The target is a diacylglycerol kinase from Chitinophagaceae, and the binder is a 79-residue minibinder. Every statement about binding here rests on computed structures and outcomes, with no experimental measurement behind it.

Target sequence: MQTALIIHNPGAGDQEHSKQGLLQLMQSQGYDCRYFSTKKDGWEKLDADADLIVVVGGDGTVGKVIDALIHQKLHQKIPLALLPAGTANNIASALGITGDPEEIVAAWQPGLIKKFDVGLFHHKEQDSIFLEGAGFGLFPKLLIEMKKLDDKQQSADESLQTALQTLHSIVTTAKSRYCKLELDGEDHSGDYLLLEIMNTRTIGPNLVLAPQADPGDGHFDAVWIREDERNKLLEYLQHRLNREDAHPPFHSVSCRRIHLEWAGAQWHLDSALEKLQKPPVTASIELVPEMLQFLLPAKASVI

Starting binder: DRYRFRDYDITLLDEWPYGDRYTFIFRVEHDGDVDFFVVRLYDSDRRARVRQFPLLGSPGDFDPAFLRYLERLARRLMR

In silico complex, binder last:
Amino acid sequence: MQTALIIHNPGAGDQEHSKQGLLQLMQSQGYDCRYFSTKKDGWEKLDADADLIVVVGGDGTVGKVIDALIHQKLHQKIPLALLPAGTANNIASALGITGDPEEIVAAWQPGLIKKFDVGLFHHKEQDSIFLEGAGFGLFPKLLIEMKKLDDKQQSADESLQTALQTLHSIVTTAKSRYCKLELDGEDHSGDYLLLEIMNTRTIGPNLVLAPQADPGDGHFDAVWIREDERNKLLEYLQHRLNREDAHPPFHSVSCRRIHLEWAGAQWHLDSALEKLQKPPVTASIELVPEMLQFLLPAKASVI
Amino acid sequence: DRYRFRDYDITLLDEWPYGDRYTFIFRVEHDGDVDFFVVRLYDSDRRARVRQFPLLGSPGDFDPAFLRYLERLARRLMR
Repeated sequence: MQTALIIHNPGAGDQEHSKQGLLQLMQSQGYDCRYFSTKKDGWEKLDADADLIVVVGGDGTVGKVIDALIHQKLHQKIPLALLPAGTANNIASALGITGDPEEIVAAWQPGLIKKFDVGLFHHKEQDSIFLEGAGFGLFPKLLIEMKKLDDKQQSADESLQTALQTLHSIVTTAKSRYCKLELDGEDHSGDYLLLEIMNTRTIGPNLVLAPQADPGDGHFDAVWIREDERNKLLEYLQHRLNREDAHPPFHSVSCRRIHLEWAGAQWHLDSALEKLQKPPVTASIELVPEMLQFLLPAKASVI
Repeated sequence: DRYRFRDYDITLLDEWPYGDRYTFIFRVEHDGDVDFFVVRLYDSDRRARVRQFPLLGSPGDFDPAFLRYLERLARRLMR
């Protein structure tokens, strides 16, 4: 019998997952389970003898569990399984994990493990990790404005619509910034509205920036919009607000080593905002391959 | 690019020179544990920083002889 730790954020998303329901589901599939709420002390001390850690929550909860896993040196010993319960679930989406908890748990296959790469952001002699993306320009501004709106009652669709409207407003007035930029030793310096180093396919409220990204392929996607493409971005956002299909205007290249000097003072790592007193931001970004292990449902492995 | 020090198995995952800085990323297996190490060498000030990446741990959590070996290895690879 396999032992599973359930780490649950009961405040995530629509809050439809109960402790009792999760335990019954997991037990019905043959797991010996222990349950921990992220809202209570003690969940960070992960049982090193567990066979699986099941994270029930959104991207923020996944990040917190991963931090605990790495701190205890369990990231190469115990795989993670995700039951998406947040508004966006960008990490689960990048792994192809969709559906109801019952469908996901029933489809787990022992040994169906996806290795997951982690981003390393180096700035001022300090290293930080990111799982989804690191970025400059429009998205730090979007995150600031979305925090002011702090509407925990929105559905995923409503949250995406709010973010698209907010981004459209930001794009009409935002100033581009110069970035001295090298991607794998090649010069990409110029004036940018948006620059994102993506590990996942989506960011924020599930906005698709890097549809080909694979967090297990040893590469990022560097994604950008330059100043001269401002009107293309506005048109794209308007189509998305009208719920019309549109070709995304984002340029991308596959890369694994980034050096940059951003002429602004703000950036983000995943959902975390960072700021200096004054520009520039000088940073290096590189990848730590295969740092994490995820158990996938069989549907996620279908090509 | 595999290396061994006592019962430590060391794999170089990446090496990136940029200006006066060299960054090395190692995967290290020891006693069933896997740790990731970042070693940054700064040619201009001749300092090395070995840290278990991306943990908040300190060098004091590891065998000093291993840490010295890893720094020497990185300095050899820089040349």

The site spans several of the target's strands and a neighbouring helix and loop. Its Leu120, Ile129, Val288 and Met291 offer nonpolar surface. Around them lie the target's acidic Glu125, Asp127 and Glu286 and its basic Lys73, Lys77, Arg256 and Arg257. The starting binder meets this surface mainly through strands 2 to 5. All mutations are in the binder.

## Candidate 1

With Y18K, R21D and L55I, predicted binding is about the same as for the starting design, which is retained. On strand 2, Lys18 keeps the tyrosine's contact with the target's His259 and adds a salt bridge to its Glu182. Asp21 loses the arginine's hydrogen bond to target Ser284, and loop residue 55 goes from resting against target His71 to grazing Ile70 and Ile129. Gains and losses may cancel.

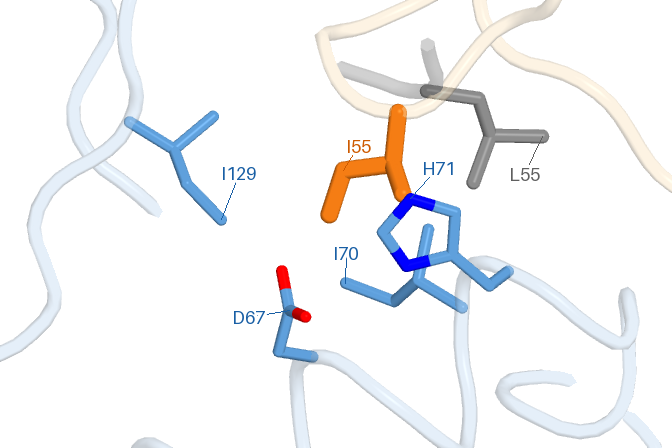
L55I near target Asp67, Ile70, His71 and Ile129, with the old side chain gray, the new one orange and target residues blue. These views use one predicted model apiece and draw its polar contacts as dashes; only those that persist from model to model count as bonds in the text.

## Candidate 2

D33E, V34T and F36W, all on strand 4, make a poorer predicted binder and are dropped. Asp33 forms a salt bridge with target Lys77 and lies against Lys73, whereas the longer glutamate hardly reaches either. Thr34 and Trp36 keep their predecessors' partners, but the binder's Arg27 loses its hydrogen bond to target Gln76. Preserving charge may not be enough when side-chain length changes.

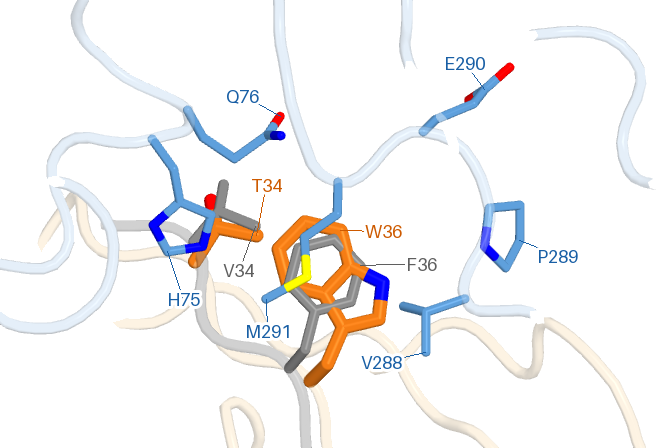
F36W and V34T beside target His75, Gln76, Val288 and Met291.

## Candidate 3

The candidate carrying E15D, I25W and Y42F is far less likely to bind, by the model. It cannot be placed reliably, so its contacts are unknown. In the starting design, Glu15 makes a backbone hydrogen bond to target Arg257, Ile25 lies against Glu286, and Tyr42 only brushes His122 and Glu125. Tryptophan may crowd position 25, though that mutation is not isolated.

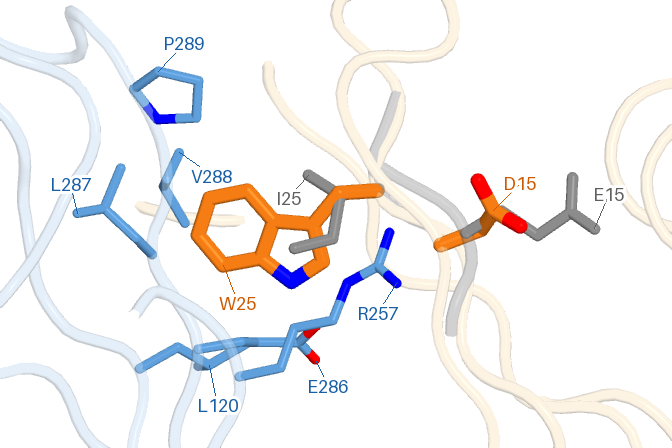
I25W and E15D laid onto the earlier design's pose, near target Arg257, Glu286 and Val288.

## Candidate 4

R21N, F36W and R51Y are predicted to weaken binding greatly, so the starting design stands. Asn21 loses the hydrogen bond to target Ser284, and Trp36 loses contact with His75. On strand 5, Tyr51 trades a salt bridge to target Asp127 for a hydrogen bond to the Glu125 backbone. The binder's Arg47 gains a salt bridge to Glu125, apparently too little compensation. Its Arg27 again parts from target Gln76, suggesting that tryptophan at 36 disturbs this region.

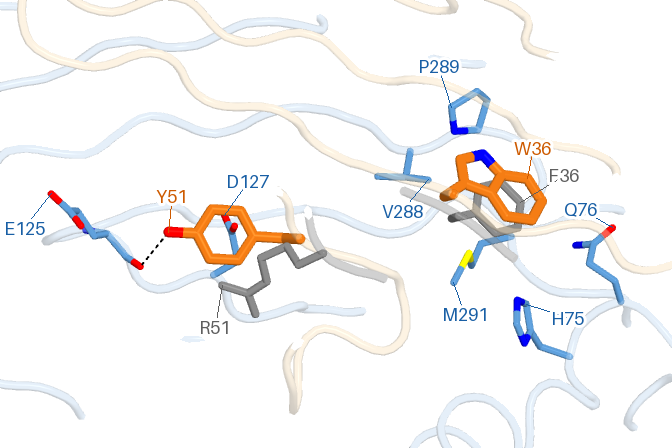
F36W and R51Y with target His75, Gln76, Glu125, Asp127 and Val288.

## Candidate 5

Y18R and D61E give a better predicted binder, which becomes the best design so far. Arg18 still lies against target His259 and adds a salt bridge to Glu182, which neutral tyrosine cannot make. Loop position 61 has no consistent contact before or after, so the arginine is the likelier contributor. The gain comes even though the binder's Arg40 loses its salt bridge to target Glu286.

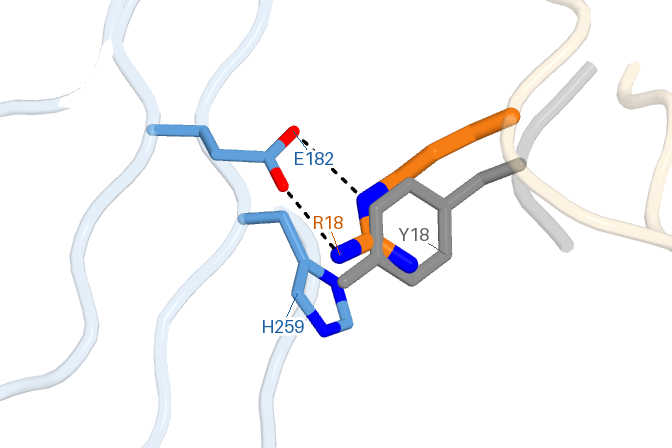
Y18R beside target Glu182 and His259.

## Candidate 6

Adding W16Y and Y42K makes the design less likely to bind, by the model, and the pair is set aside. On strand 2, Tyr16 keeps the tryptophan's contacts with target Arg257 and Glu286, loses Ile258 and Ser284, and hydrogen-bonds to the Leu287 backbone. Lys42 gives up the hydrogen bond that Tyr42 now makes to target Glu125. The binder's Arg21 and Ile25 also lose contacts, while its Val38 and Arg40 gain some, leaving the cause unclear.

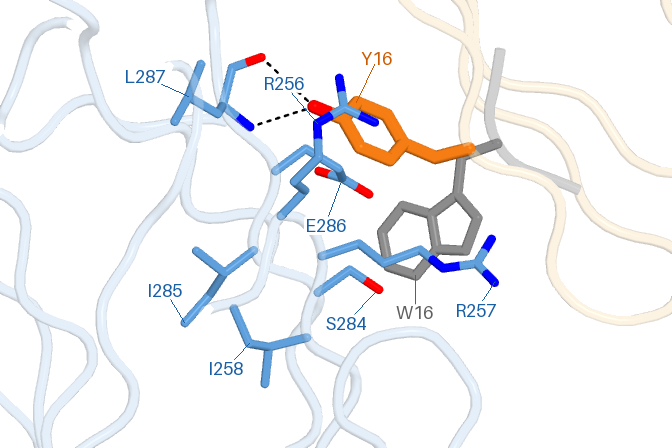
W16Y among target Arg257, Ile258, Ser284, Glu286 and Leu287.

## Candidate 7

Y42K with R68D leaves predicted binding essentially unchanged, and candidate 5 remains the best design so far. Lys42 again fails to engage target Glu125, while helix position 68 stays off the interface. The binder's Phe53 gains contact with target Met291, but its Arg18 salt bridge and Arg21 hydrogen bond disappear. None of the lost interactions seems indispensable here.

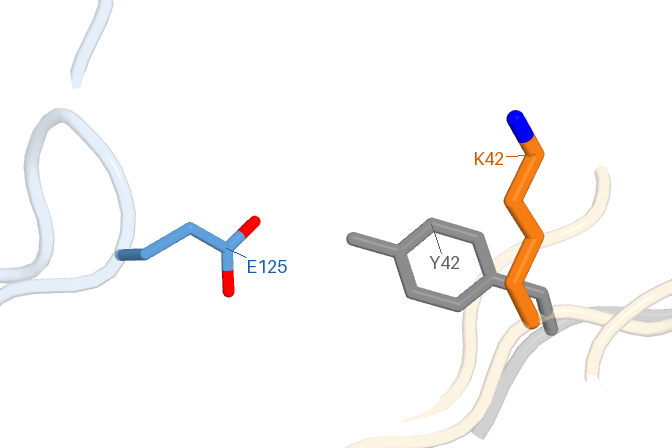
Y42K beside target Glu125.

## Candidate 8

A design with R18Y, P54F and E61D is predicted to bind more weakly and is not kept. The reversions undo candidate 5, removing the salt bridge to target Glu182. On strand 5, Pro54 fits against the target's nonpolar Ile70, Ile129 and Met291, but Phe54 makes no lasting contact, and the binder's Phe53 leaves Ile129. Either the lost charge or the disturbed packing could be responsible.

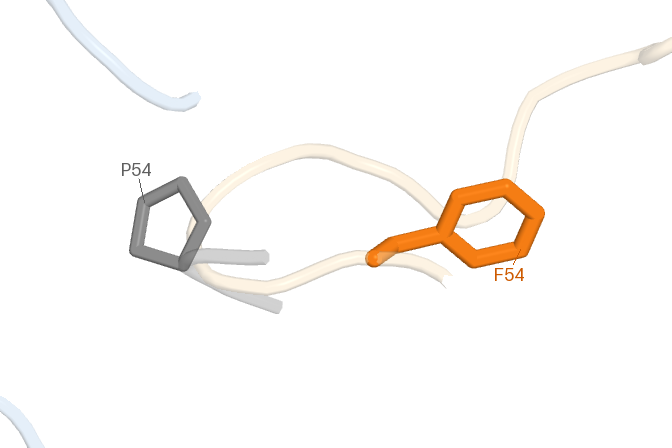
P54F with the old binder laid onto the new pose, and no target residue close enough to draw.

## Candidate 9

L12V, W16Y and L55I yield a design that is more likely to bind, by the model, and it becomes the best design so far. Tyr16 keeps the tryptophan's contacts with target Arg257 and Glu286 and now hydrogen-bonds to His259 and Glu286, a good use of a ring with a polar tip. The binder's Val38 gains contact with target Leu120, and its Asp14 no longer sits near the like-charged Glu286, although its Glu15 and Tyr42 lose hydrogen bonds.

Positions 12 and 55 make no consistent contact before or after. Since W16Y also appears in the weaker candidate 6, its value seems to depend on the accompanying mutations and how the ring settles.

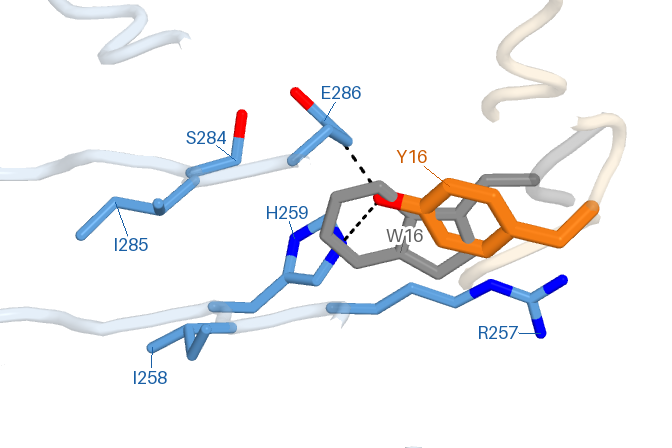
W16Y near target Arg257, His259, Ser284 and Glu286.

## Candidate 10

L13V, D33T and F62V make a much poorer predicted binder, with no dependable placement on the target. In candidate 9, Leu13 rests against target Pro289, Asp33 pairs with Lys77, and Phe62 grazes Lys73. Shortening the leucine and neutralising the aspartate could each remove a useful interaction, but their effects cannot be separated.

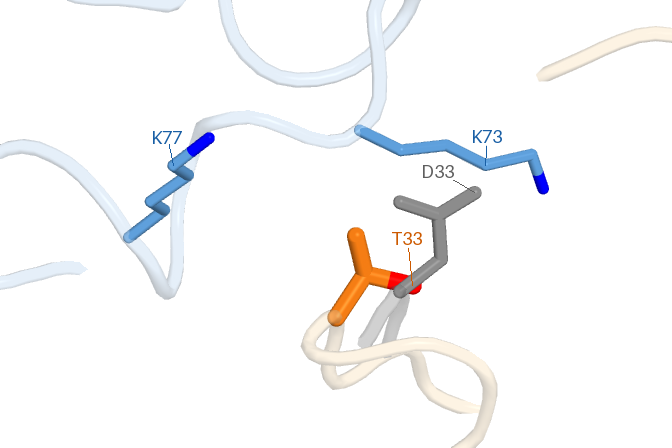
D33T beside target Lys73 and Lys77.

## Candidate 11

With Y16W, I25A and D33E, predicted binding is far weaker, and the model finds no convincing arrangement. Tryptophan lacks the hydroxyl of Tyr16, which hydrogen-bonds to target His259 and Glu286, and alanine offers less surface than Ile25 against Glu286. D33E repeats a mutation that loosened contact with target Lys73 and Lys77 in candidate 2. All are plausible contributors.

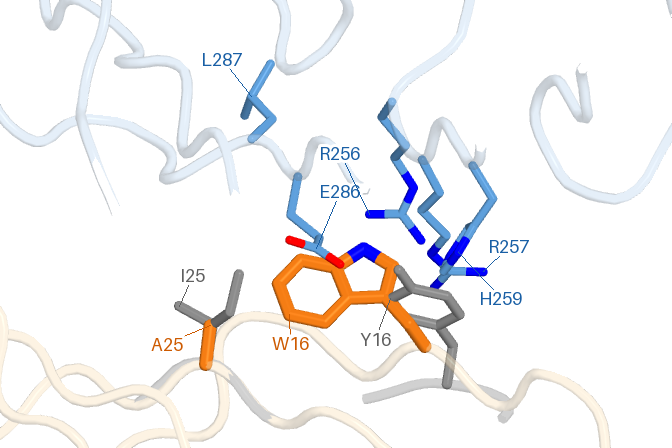
Y16W and I25A laid onto the earlier design's pose, near target Arg257, His259 and Glu286.

## Candidate 12

The combination of E15D, T23L and V34L is much less likely to bind, by the model, and its position is unresolved. Beforehand, Glu15 only skims target Arg257, Thr23 on strand 3 sits against Glu286, and Val34 meets Gln76. Leucine may suit these polar neighbours less well than the compact threonine and valine, which also favour strands.

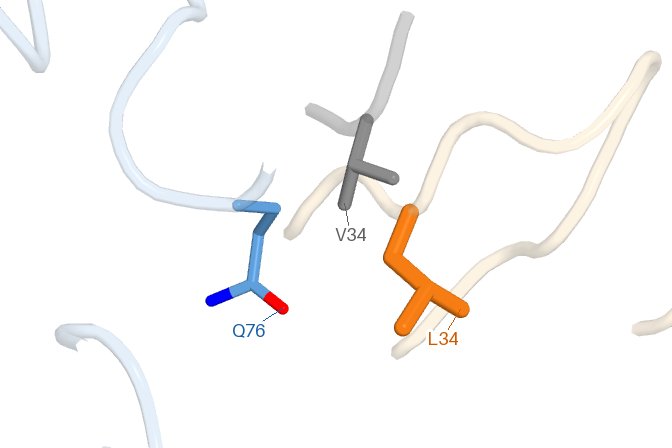
V34L beside target Gln76.

## Candidate 13

F53K, G57E and S58G produce a far poorer predicted binder, leaving candidate 9 as the best design so far. Phe53 covers target Leu120 and Val288, whereas Lys53 finds no stable partner. Loop positions 57 and 58 make no regular contact in either design. Vacating the nonpolar patch with nothing gained in return may explain the decline.

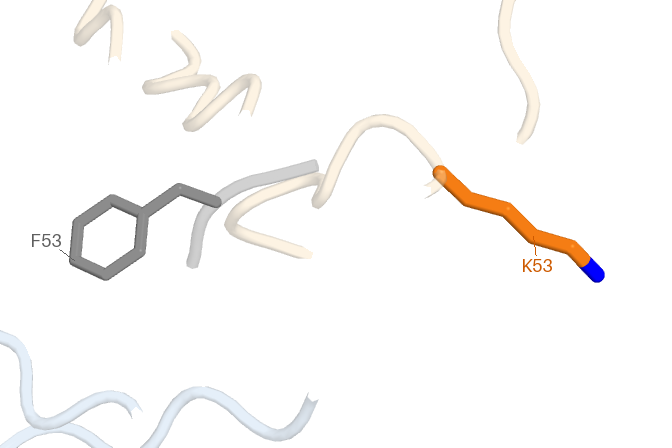
F53K with the old binder laid onto the new pose, and no target residue near enough to show.

## Candidate 14

After R18Y and V38L, the design is predicted to bind much more weakly, and neither mutation is kept. Tyr18 retains contact with target His259 but loses the Glu182 salt bridge. On strand 4, Val38 sits against target Leu120, which the larger Leu38 only grazes. The binder's Tyr16 also leaves target His259 and its Asp14 loses Arg257, suggesting a wider loosening along strand 2.

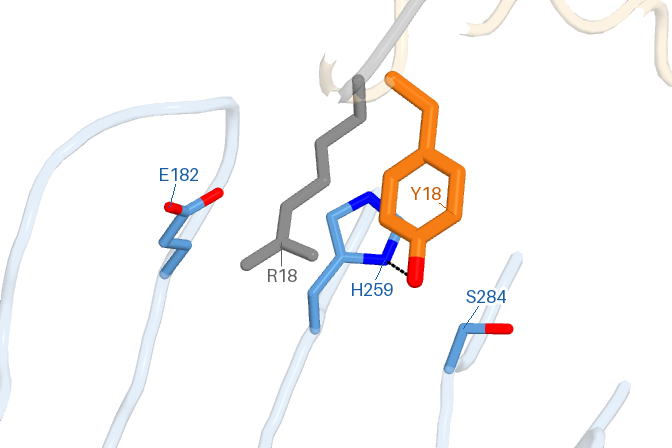
R18Y near target Glu182, His259 and Ser284.

## Candidate 15

D14Y, R40T and P54L make binding far less likely, by the model, and no trustworthy complex emerges. In candidate 9, Asp14 forms salt bridges with target Arg256 and Arg257, Arg40 hydrogen-bonds to His122 and pairs with Asp127, and Pro54 touches Ile70. Neutral replacements cannot preserve those charge pairs, a likely cost that is not separated from losing the proline.

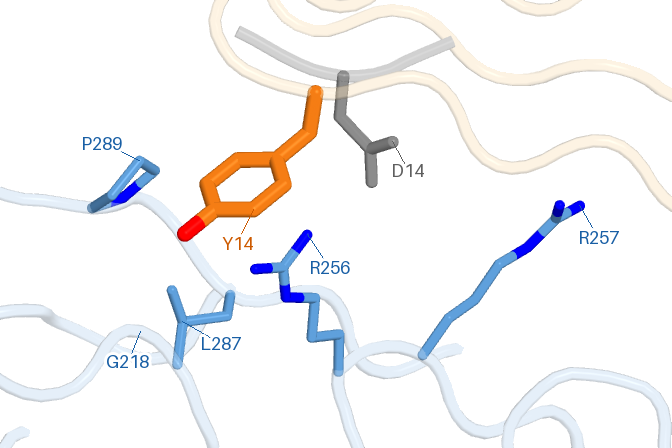
D14Y near target Arg256, Arg257, Leu287 and Pro289.

## Candidate 16

With D31R, F53S and G57H, the design is predicted to bind more tightly, and these mutations are kept. Ser53 gives up the phenylalanine's contacts with target Leu120 and Val288 but hydrogen-bonds to Asp127. Where glycine made no steady contact, His57 hydrogen-bonds to the target's Ile70 backbone and lies against Ile70, His71 and Lys73. Arg31, like the aspartate before it, stays off the interface.

The binder's Ile55 now covers target Leu120, Val288 and Met291, and its Leu56 gains a backbone hydrogen bond to His71, while its Ile25 leaves Glu286. Unlike in candidate 13, the loop appears to take over the phenylalanine's job, though no single mutation can be credited.

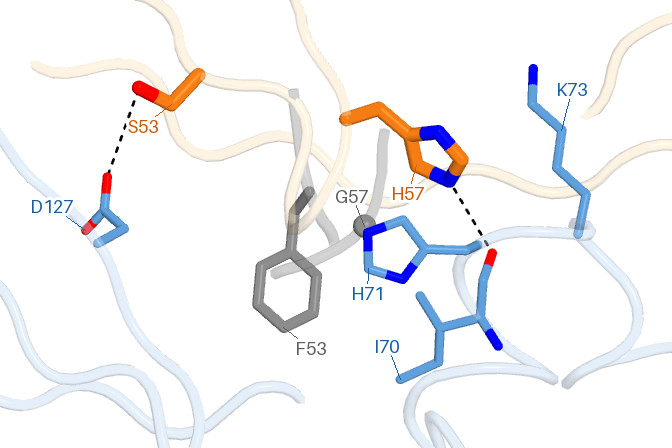
G57H and F53S with the old binder laid onto the new pose, beside target Ile70, His71, Lys73 and Asp127.

## What the predictions favor

Candidate 16 is the best design overall, a far better predicted binder than the start, with a confidently modelled interface. It carries L12V, W16Y, Y18R, D31R, F53S, L55I, G57H and D61E.

Final binder: DRYRFRDYDITVLDEYPRGDRYTFIFRVEHRGDVDFFVVRLYDSDRRARVRQSPILHSPGEFDPAFLRYLERLARRLMR

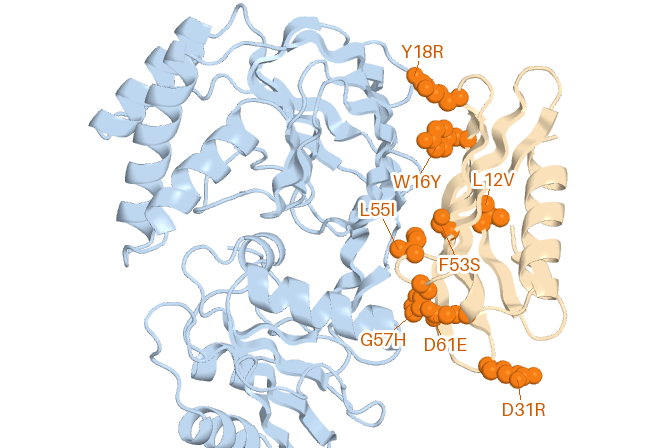
The final complex, with the target pale blue, the binder pale orange and side chains that differ from the start as orange spheres.

The predictions favor matched charges: binder Asp14 against target Arg256 and Arg257, Arg18 against Glu182, Asp33 and Asp35 against Lys77 and Lys73, and Arg40 and Arg51 against the acidic Asp127, Glu286 and Glu125. Binder Tyr16 suits the site when it can hydrogen-bond to target His259 and Glu286.

They also favor nonpolar cover for target Leu120, Val288 and Met291, supplied by the binder's Phe36, Val38 and Ile55. Position 53 can be small and polar when the following loop fills in, with Leu56 and His57 meeting the target's helix at Ile70 and His71.

The mutations to avoid, judged only in combinations, are those that neutralise binder positions 14, 18, 33, 40 or 51, lengthen Asp33, enlarge Thr23, Val34, Phe36 or Val38, or replace Ile25 or Pro54.